Q: How does an antibody grip a surface where greasy and aromatic side chains lie among exposed charges? That is the problem posed by this site on the BTB domain of human KCTD3.

Target: EIVQLNVGGTRFSTSRQTLMWIPDSFFSSLLSGRISTLRDETGAIFIDRDPAAFAPILNFLRTKELDLRG

Starting antibody Fv: VH: EVKLVESGGGLVQPGGSLRLACATSGFTFSDYLMSWVRQPPGKALEWLGFIRNKALGETTEYSASVKGRFTISRDNSQSSLYLQMNTLRAEDSATYYCARGLEFSQRTVAYWGQGTLVTVSA VL: DIVMTQSPSSLAVSAGEKVTMNCKSSQSLAPKGKKISLLAWYQQKPGQSPKLLIYWDSLRESGVPDRFTGSGSGTDFALTISSVQAEDLAVYYCKQEYSSHTFGGGTKLEIK

Folding the sequences together gives this model.
């Protein structure tokens, strides 16, 4: 499942698995279904954060995934 | 400024009970996973348990050494964390810390109080 | 429970030297299919509460000097201080956060 994020006006697209694989993370809370999420006009989840602070965290999570493609 | 202040420590007899409190300020308490960690004098740190944030259902997990004897609870309206300790033993003597997780890794114990001393002695 | 073993238990070095201390877990701390291990490093200076240095095996917390580096994978981890300074006198703990939480026994660093 692809998750569309809007972090302070900058858009990111990534898999739900990339966001959720570390237990008890910010993203686990965000995607829990127990809290309301804001959405922009395209339906992307809005995160009121500096995108420059967010991008390194996402990149770290992405670069640490095992590459299973042949 | 993130602040965590433990209270309620003191001298208690073996078999007794004690309730510790942790008053917090400087952050939205209900958004964070909160932990208790202890340290006997001159010894290593020992994790005791945590309670999840509101979004993750406020569920608890405990170390094997205290499960069944200690209970972690939170009051989000008062921004406070609690540790109820029952059936205390001499080996429970330690400085008890409350701690807050990181925003992006809630399990990671990051901000610590100054601790409160518990002494279990006859 | 996952057992965390730290070595050496203590060491003394001169200011400016490079120090490596080790932490070994009794089982893998990496979720299946992932390269990140759920391991953190803490510094506890005399008379103080612990301070987080590194989490997710290698990610440095904000405000931590870049002379502190976490490395390793799976079950074998190291904390390296590239040029030790006098204020680095402390006990250093590793902690797994994969399944419950377990601290290692600590490594005491002294400055000659």
């Amino acid at each position: 499942e692809i998750v569309q994020l809007n972090v302070g006006g900058t858009r990111f697209s990534t898999s739900r698995q990339t966001l959720m694989w570390i237990p008890d993370s910010f993203f686990s809370s965000l995607l829990s279904g127990r809290i309301s999420t804001l959405r922009d006009e395209t339906g992307a989840i809005f995160i009121d954060r500096d995108p420059a602070a967010f991008a390194p965290i996402l990149n770290f999570l992405r670069t640490k995934e095992l590459d299973l493609r042949g | 400024e993130v602040k965590l202040v433990e209270s309620g420590g003191g001298l208690v007899q073996p078999g007794g009970s004690l309730r510790l409190a942790c008053a917090t300020s400087g952050f939205t308490f209900s958004d964070y996973l909160m932990s208790w960690v202890r340290q006997p004098p001159g010894k290593a740190l020992e994790w005791l348990g945590f309670i999840r944030n509101k979004a993750l259902g406020e569920t608890t997990e405990y170390s094997a050494s205290v499960k069944g004897r200690f209970t972690i609870s939170r009051d989000n309206s008062q921004s406070s964390l609690y540790l109820q300790m029952n059936t205390l033993r001499a080996e429970d003597s330690a400085t008890y810390y409350c701690a807050r997780g990181l925003e992006f890794s809630q399990r990671t114990v990051a901000y610590w109080g100054q601790g409160t001393l518990v002494t279990v002695s006859a | 429970d996952i057992v965390m073993t730290q070595s050496p238990s203590s060491l003394a070095v001169s200011a400016g030297e490079k120090v490596t201390m080790n932490c070994k877990s009794s089982q893998s701390l990496a979720p299946k299919g992932k390269k990140i291990s759920l391991l953190a490093w803490y510094q506890q200076k005399p008379g103080q509460s612990p301070k987080l240095l590194i989490y997710w095996d290698s990610l440095r917390e904000s405000g931590v000097p870049d002379r502190f580096t976490g490395s390793g994978s799976g079950t074998d981890f190291a904390l390296t201080i590239s040029s030790v300074q006098a204020e680095d006198l402390a006990v250093y703990y590793c902690k797994q956060e994969y399944s419950s939480h377990t601290f290692g026994g600590g490594t005491k660093l002294e400055i000659k």

A: It needs to cover the nonpolar patches while giving partners to any charged or polar groups it buries. All structures and binding outcomes here are computed by a prediction model, not measured. Numbering runs sequentially along each chain.

At the start, the heavy chain surrounds target Asp24, with salt bridges from its Arg52 and Arg107. The light chain covers target Trp21, Phe60 and Leu61.

Q: What does heavy-chain Q106N + light-chain L59I do?

A: Computed binding is essentially unchanged. The shorter Asn106 in CDR-H3 keeps the backbone hydrogen bond to target Asp24, which needs no particular side chain, but otherwise loses its snug fit there. Light-chain Ile59 meets target Phe60 as leucine did. The starting antibody remains the best design so far.

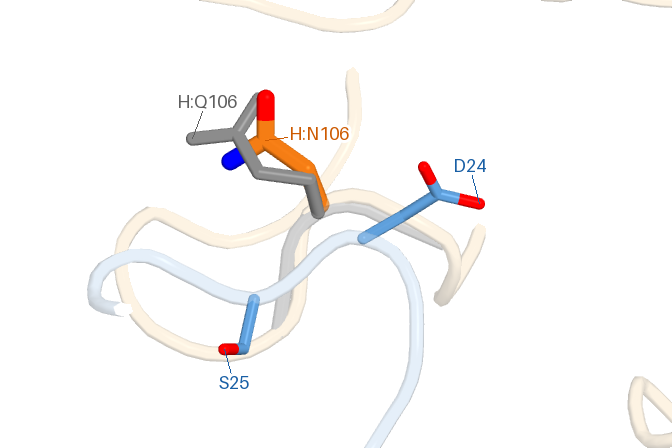
Heavy-chain Q106N beside target Asp24 and Ser25, with the old side chain gray, the new one orange and target residues blue. Only one of the repeated predictions is pictured each time, with dashes for its possible hydrogen bonds; the discussion ignores those that don't recur across predictions.

Q: And heavy-chain F50L + G57I, in CDR-H2?

A: Predicted binding stays level. Phe50 only grazed target Asp24, and leucine makes no lasting contact. Ile57 gives the loop a side chain to lay against target Arg34, but heavy-chain Ala55 and Leu56 lose contacts nearby, so gains and losses may cancel. Neither change is kept.

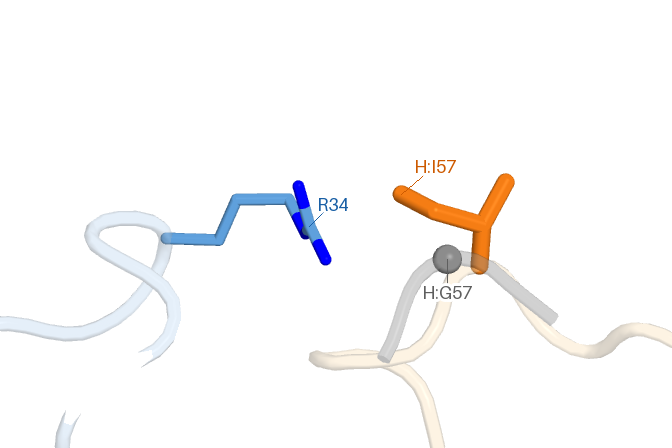
Heavy-chain G57I with target Arg34.

Q: What about light-chain G33D?

A: Computed binding hardly moves, and glycine stays. Gly33 in CDR-L1 forms a backbone hydrogen bond with target Leu66, whereas aspartate merely brushes that residue. The bond appears dispensable.

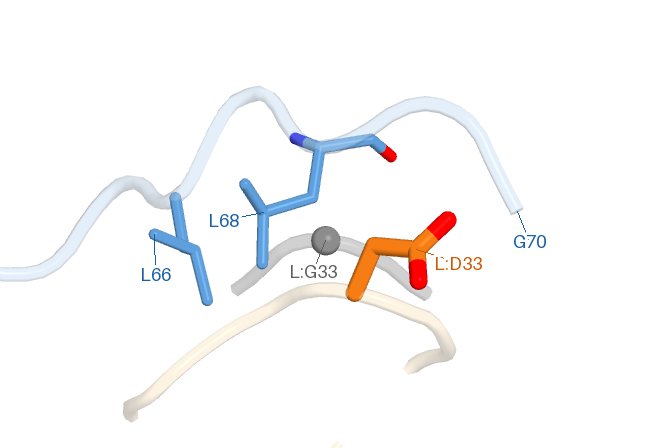
Light-chain G33D with target Leu66, Leu68 and Gly70.

Q: How does heavy-chain G57Y + light-chain K35R fare?

A: It is predicted to bind about as well as the start, and is set aside. Tyr57 rests against target Arg34, again with losses at heavy-chain Ala55 and Leu56. Light-chain Arg35, long and positive like lysine, preserves the backbone hydrogen bond to target Lys64 and the contacts with Lys64 and Leu66.

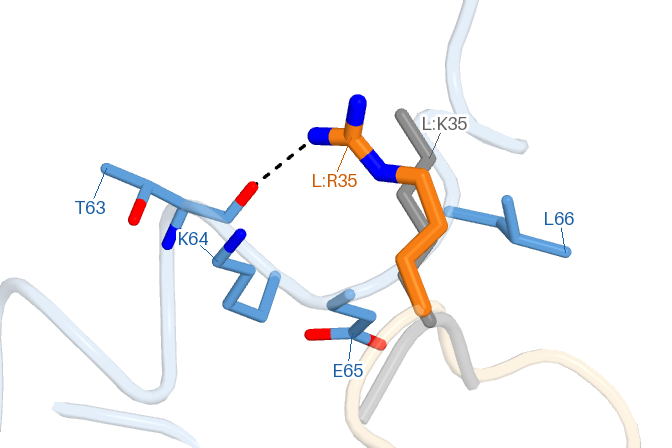
Light-chain K35R with target Thr63, Lys64, Glu65 and Leu66.

Q: What happens with light-chain G33E?

A: Again, computed binding holds steady and glycine stays. Glutamate loses the backbone bond to target Leu66 and finds no regular partner. With both acids tolerated, this position seems to contribute little.

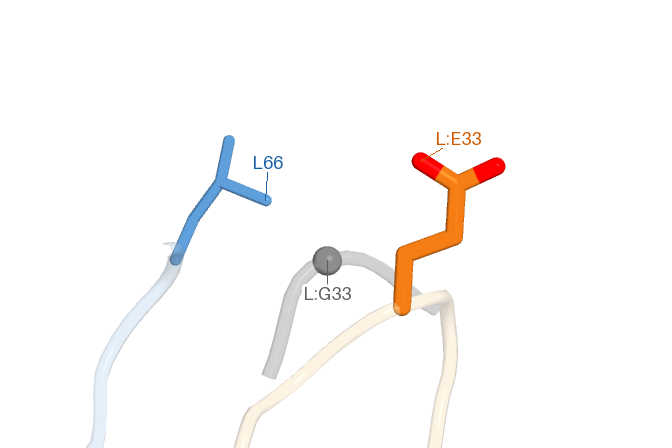
Light-chain G33E with target Leu66.

Q: And heavy-chain L33H + light-chain I36Y?

A: There is no clear difference in predicted binding, so neither is adopted. His33 in CDR-H1 adds a hydrogen bond to target Asp24, which leucine could only lean against. Light-chain Ile36 touched target Trp21, Phe60, Leu61 and Lys64; tyrosine hydrogen-bonds to the Trp21 backbone and keeps the rest. The antibody also shifts, gaining a salt bridge from heavy-chain Asp31 to target Arg49 but losing CDR-H2 hydrogen bonds to target Ser29 and Ser32. The new bonds may simply replace the old.

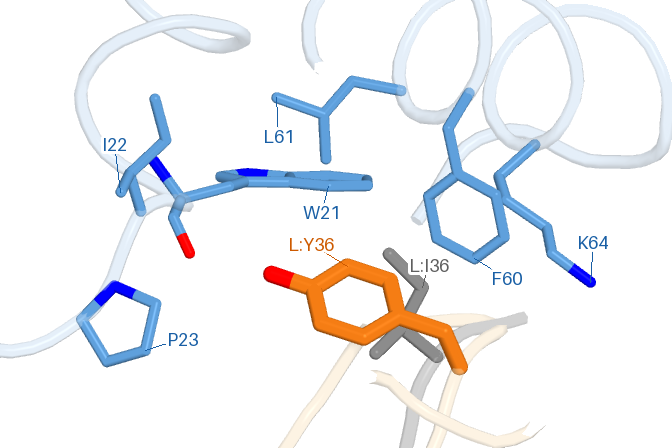
Light-chain I36Y with target Trp21, Ile22, Pro23, Phe60, Leu61 and Lys64.

Q: What does light-chain I36T + L38I give?

A: Much the same computed binding, so the start still stands. The smaller Thr36 retains target Trp21 and Phe60 but lets go of Leu61 and Lys64. Ile38 gives up leucine's contact with target Pro23 and only skims Trp21 and Ile22. This part of CDR-L1 apparently tolerates looser packing.

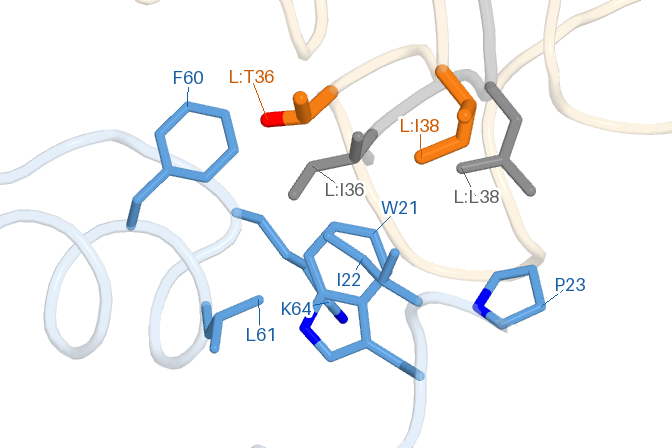
Light-chain I36T and L38I with target Trp21, Ile22, Pro23, Phe60, Leu61 and Lys64.

Q: What about light-chain P31V?

A: Computed binding goes up sharply, making this mutant the best design so far. Proline touched target Trp21, and valine reaches Ile22 as well. Light-chain Lys32 now also meets Trp21, and Lys34 hydrogen-bonds to the backbone of target Thr18, although CDR-H2 loses bonds to target Ser29 and Ser32. Valine stays nonpolar while removing proline's backbone constraint, which plausibly lets CDR-L1 settle around the tryptophan.

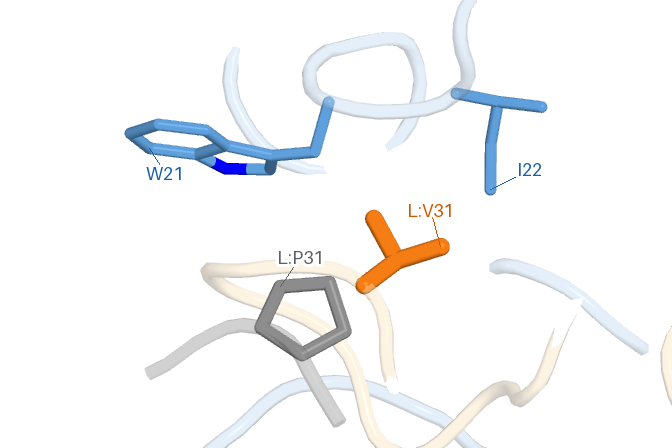
Light-chain P31V with target Trp21 and Ile22.

Q: On that background, what does heavy-chain Q106L + light-chain I36A do?

A: The pair is predicted to improve binding, and both changes are carried forward. Leu106 keeps glutamine's backbone bond and contact with target Asp24 and extends to Ser25. Light-chain Ala36 still meets target Phe60 and Lys64, trading Ile22 for Trp21. The CDR-H2 bonds to target Ser29 and Ser32 return, while heavy-chain Phe104 loses some aromatic contacts. A smaller residue at 36 may let both chains seat together, but the leucine could equally be responsible.

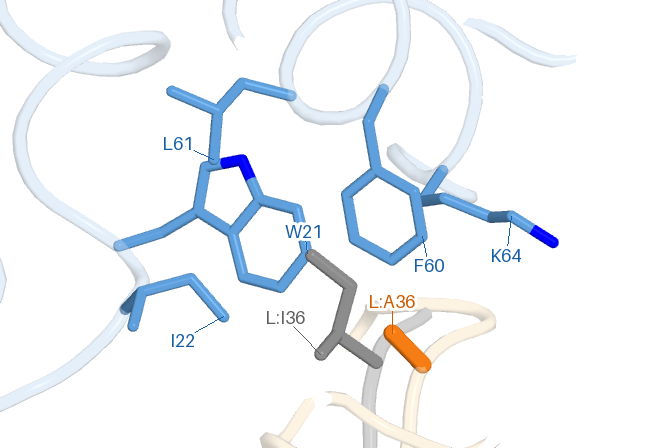
Light-chain I36A with target Trp21, Ile22, Phe60, Leu61 and Lys64.

Q: And heavy-chain L56M + light-chain S58D?

A: Computed binding goes down steeply, and the mutant is dropped. Leu56 touched target Asp24, Ser28 and Ser29, while methionine holds only Ser28. Light-chain Ser58 in CDR-L2 lay at the fringe of target Phe60 and Lys64, and aspartate forms a salt bridge with that lysine. Meanwhile heavy-chain Phe104 loses a backbone hydrogen bond to target Phe26. A salt bridge may not repay the cost of stripping water from a charge, especially beside an aromatic ring.

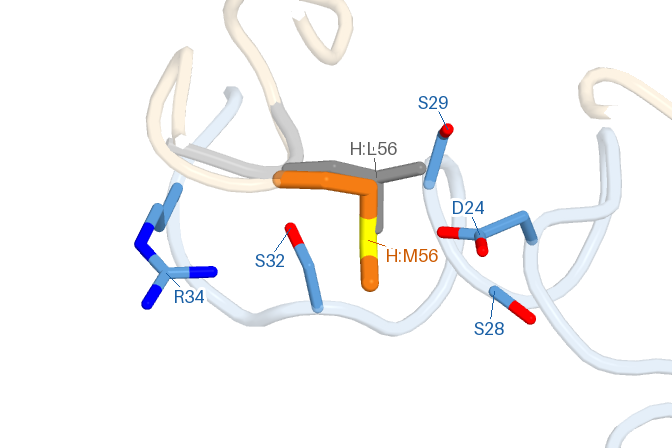
Heavy-chain L56M with target Asp24, Ser28, Ser29, Ser32 and Arg34.

Q: How does heavy-chain R107N + light-chain K35S fare?

A: It is predicted to impair binding severely, and is discarded. No reliable bound arrangement emerges, so only the old contacts can be described. Heavy-chain Arg107 lay against target Pro23 and formed a salt bridge with Asp24; asparagine has neither its reach nor its charge. Light-chain Lys35 ran alongside target Lys64, bonded backbone to backbone, and serine offers much less surface. Either loss could be the cause.

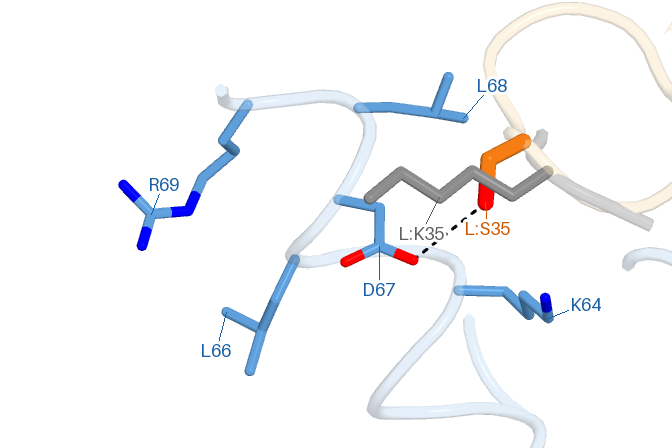
Light-chain K35S with target Lys64, Leu66, Asp67, Leu68 and Arg69.

Q: What about heavy-chain L56M + L102G?

A: Here computed binding goes up, and this becomes the best design so far. Met56 keeps target Ser28 and Ser29 but leaves Asp24. Position 102 in CDR-H3 has no persistent target contact as either leucine or glycine. Heavy-chain Phe104 trades packing with target Phe26 for Phe54, and light-chain Trp56 gains target Ser25, so glycine may act indirectly by letting the loop adjust.

Methionine has now appeared in both a gain and a loss. That points toward light-chain S58D as the earlier problem, though neither mutant isolates it.

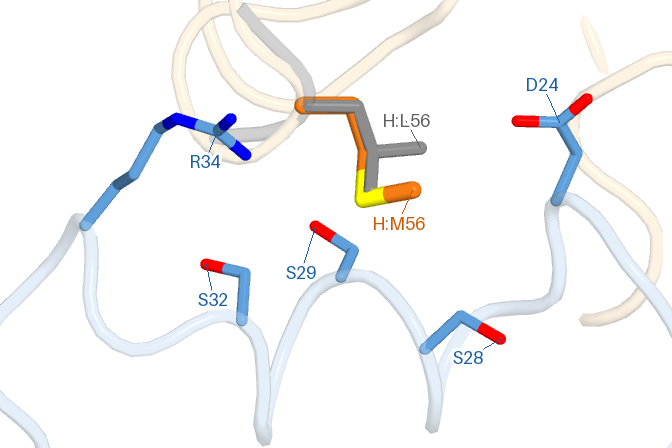
Heavy-chain L56M with target Asp24, Ser28, Ser29, Ser32 and Arg34.

Q: And heavy-chain E103W + light-chain V31I?

A: Predicted binding falls a long way, with no dependable model of the complex, and neither change is kept. Tryptophan removes the salt bridge from heavy-chain Glu103 to target Arg49 and adds considerable bulk. Isoleucine enlarges the light-chain valine that sat against target Trp21. Lost charge pairing or crowding could each explain the result.

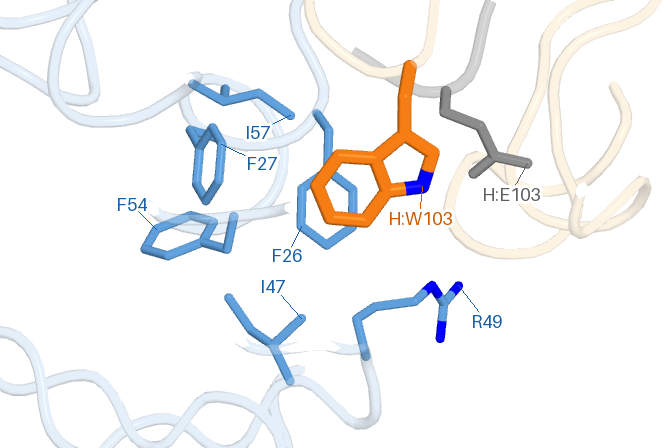
Heavy-chain E103W with target Phe26, Phe27, Ile47, Arg49, Phe54 and Ile57.

Q: What does heavy-chain S105P do?

A: It is predicted to impair binding greatly, leaving no trustworthy pose, so serine stays. Ser105 has only a glancing contact with target Asp24, which hardly explains the drop. However, its neighbors Phe104 and Leu106 form backbone hydrogen bonds with target Phe26 and Asp24. Proline restricts the backbone and lacks an amide hydrogen, so it probably distorts this stretch.

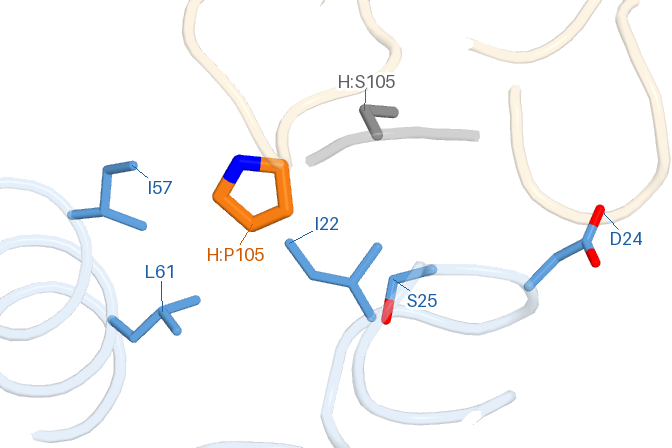
Heavy-chain S105P with target Ile22, Asp24, Ser25, Ile57 and Leu61.

Q: And heavy-chain G102D + light-chain A36I?

A: Computed binding goes down, so both are dropped. Asp102, like glycine, has no stable target contact. Light-chain Ile36 keeps target Phe60 and Lys64 but swaps Trp21 for Ile22, while heavy-chain Ala55 loses contacts with target Ser29 and Arg34. Both changes add bulk where earlier improved mutants had removed it, and their effects cannot be separated.

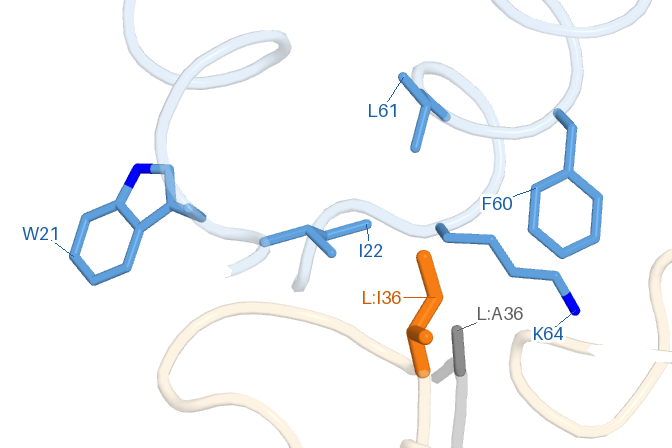
Light-chain A36I with target Trp21, Ile22, Phe60, Leu61 and Lys64.

Q: Which design comes out best overall?

A: The one carrying heavy-chain L56M + L102G + Q106L and light-chain P31V + I36A. Its predicted binding is far better than the start's, and its interface is modelled with confidence.

Final design: VH: EVKLVESGGGLVQPGGSLRLACATSGFTFSDYLMSWVRQPPGKALEWLGFIRNKAMGETTEYSASVKGRFTISRDNSQSSLYLQMNTLRAEDSATYYCARGGEFSLRTVAYWGQGTLVTVSA VL: DIVMTQSPSSLAVSAGEKVTMNCKSSQSLAVKGKKASLLAWYQQKPGQSPKLLIYWDSLRESGVPDRFTGSGSGTDFALTISSVQAEDLAVYYCKQEYSSHTFGGGTKLEIK

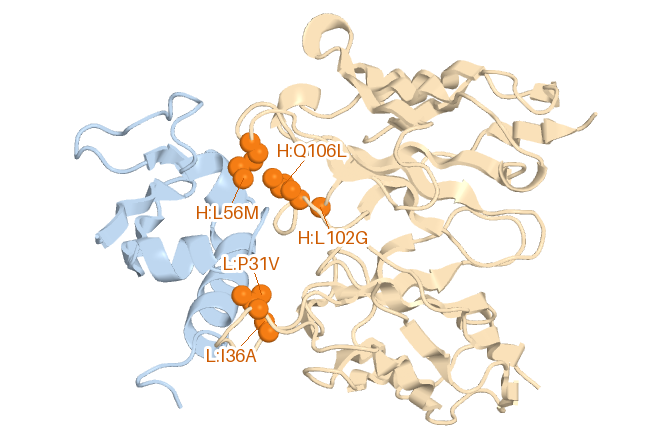
The whole final complex, with the target pale blue, the antibody pale orange and side chains that differ from the start as orange spheres.

Q: What does this target want from a binder?

A: On the heavy chain, the predictions favor arginines at 52 and 107 for target Asp24, glutamate at 103 for target Arg49, and an aromatic Phe104 against target Phe54 and Ile57. The backbone of 104 to 106 should stay free to bond with target Phe26 and Asp24. Gly102, Leu106 and Met56 are favored too, though each arrived with another change.

On the light chain, they favor valine at 31 against target Trp21, the only gain traced to a single change. Around it, the best design has a small Ala36, nonpolar Trp56 and Leu59 over target Phe60, Lys34 paired with target Glu65, and a long side chain at 35 beside target Lys64.

They argue against proline at heavy-chain 105 or light-chain 31. On evidence from paired changes only, they also discourage removing the charges at heavy-chain 103 and 107 or placing aspartate at light-chain 58. Extra bulk at heavy-chain 57 or an acid at light-chain 33 brings no predicted benefit.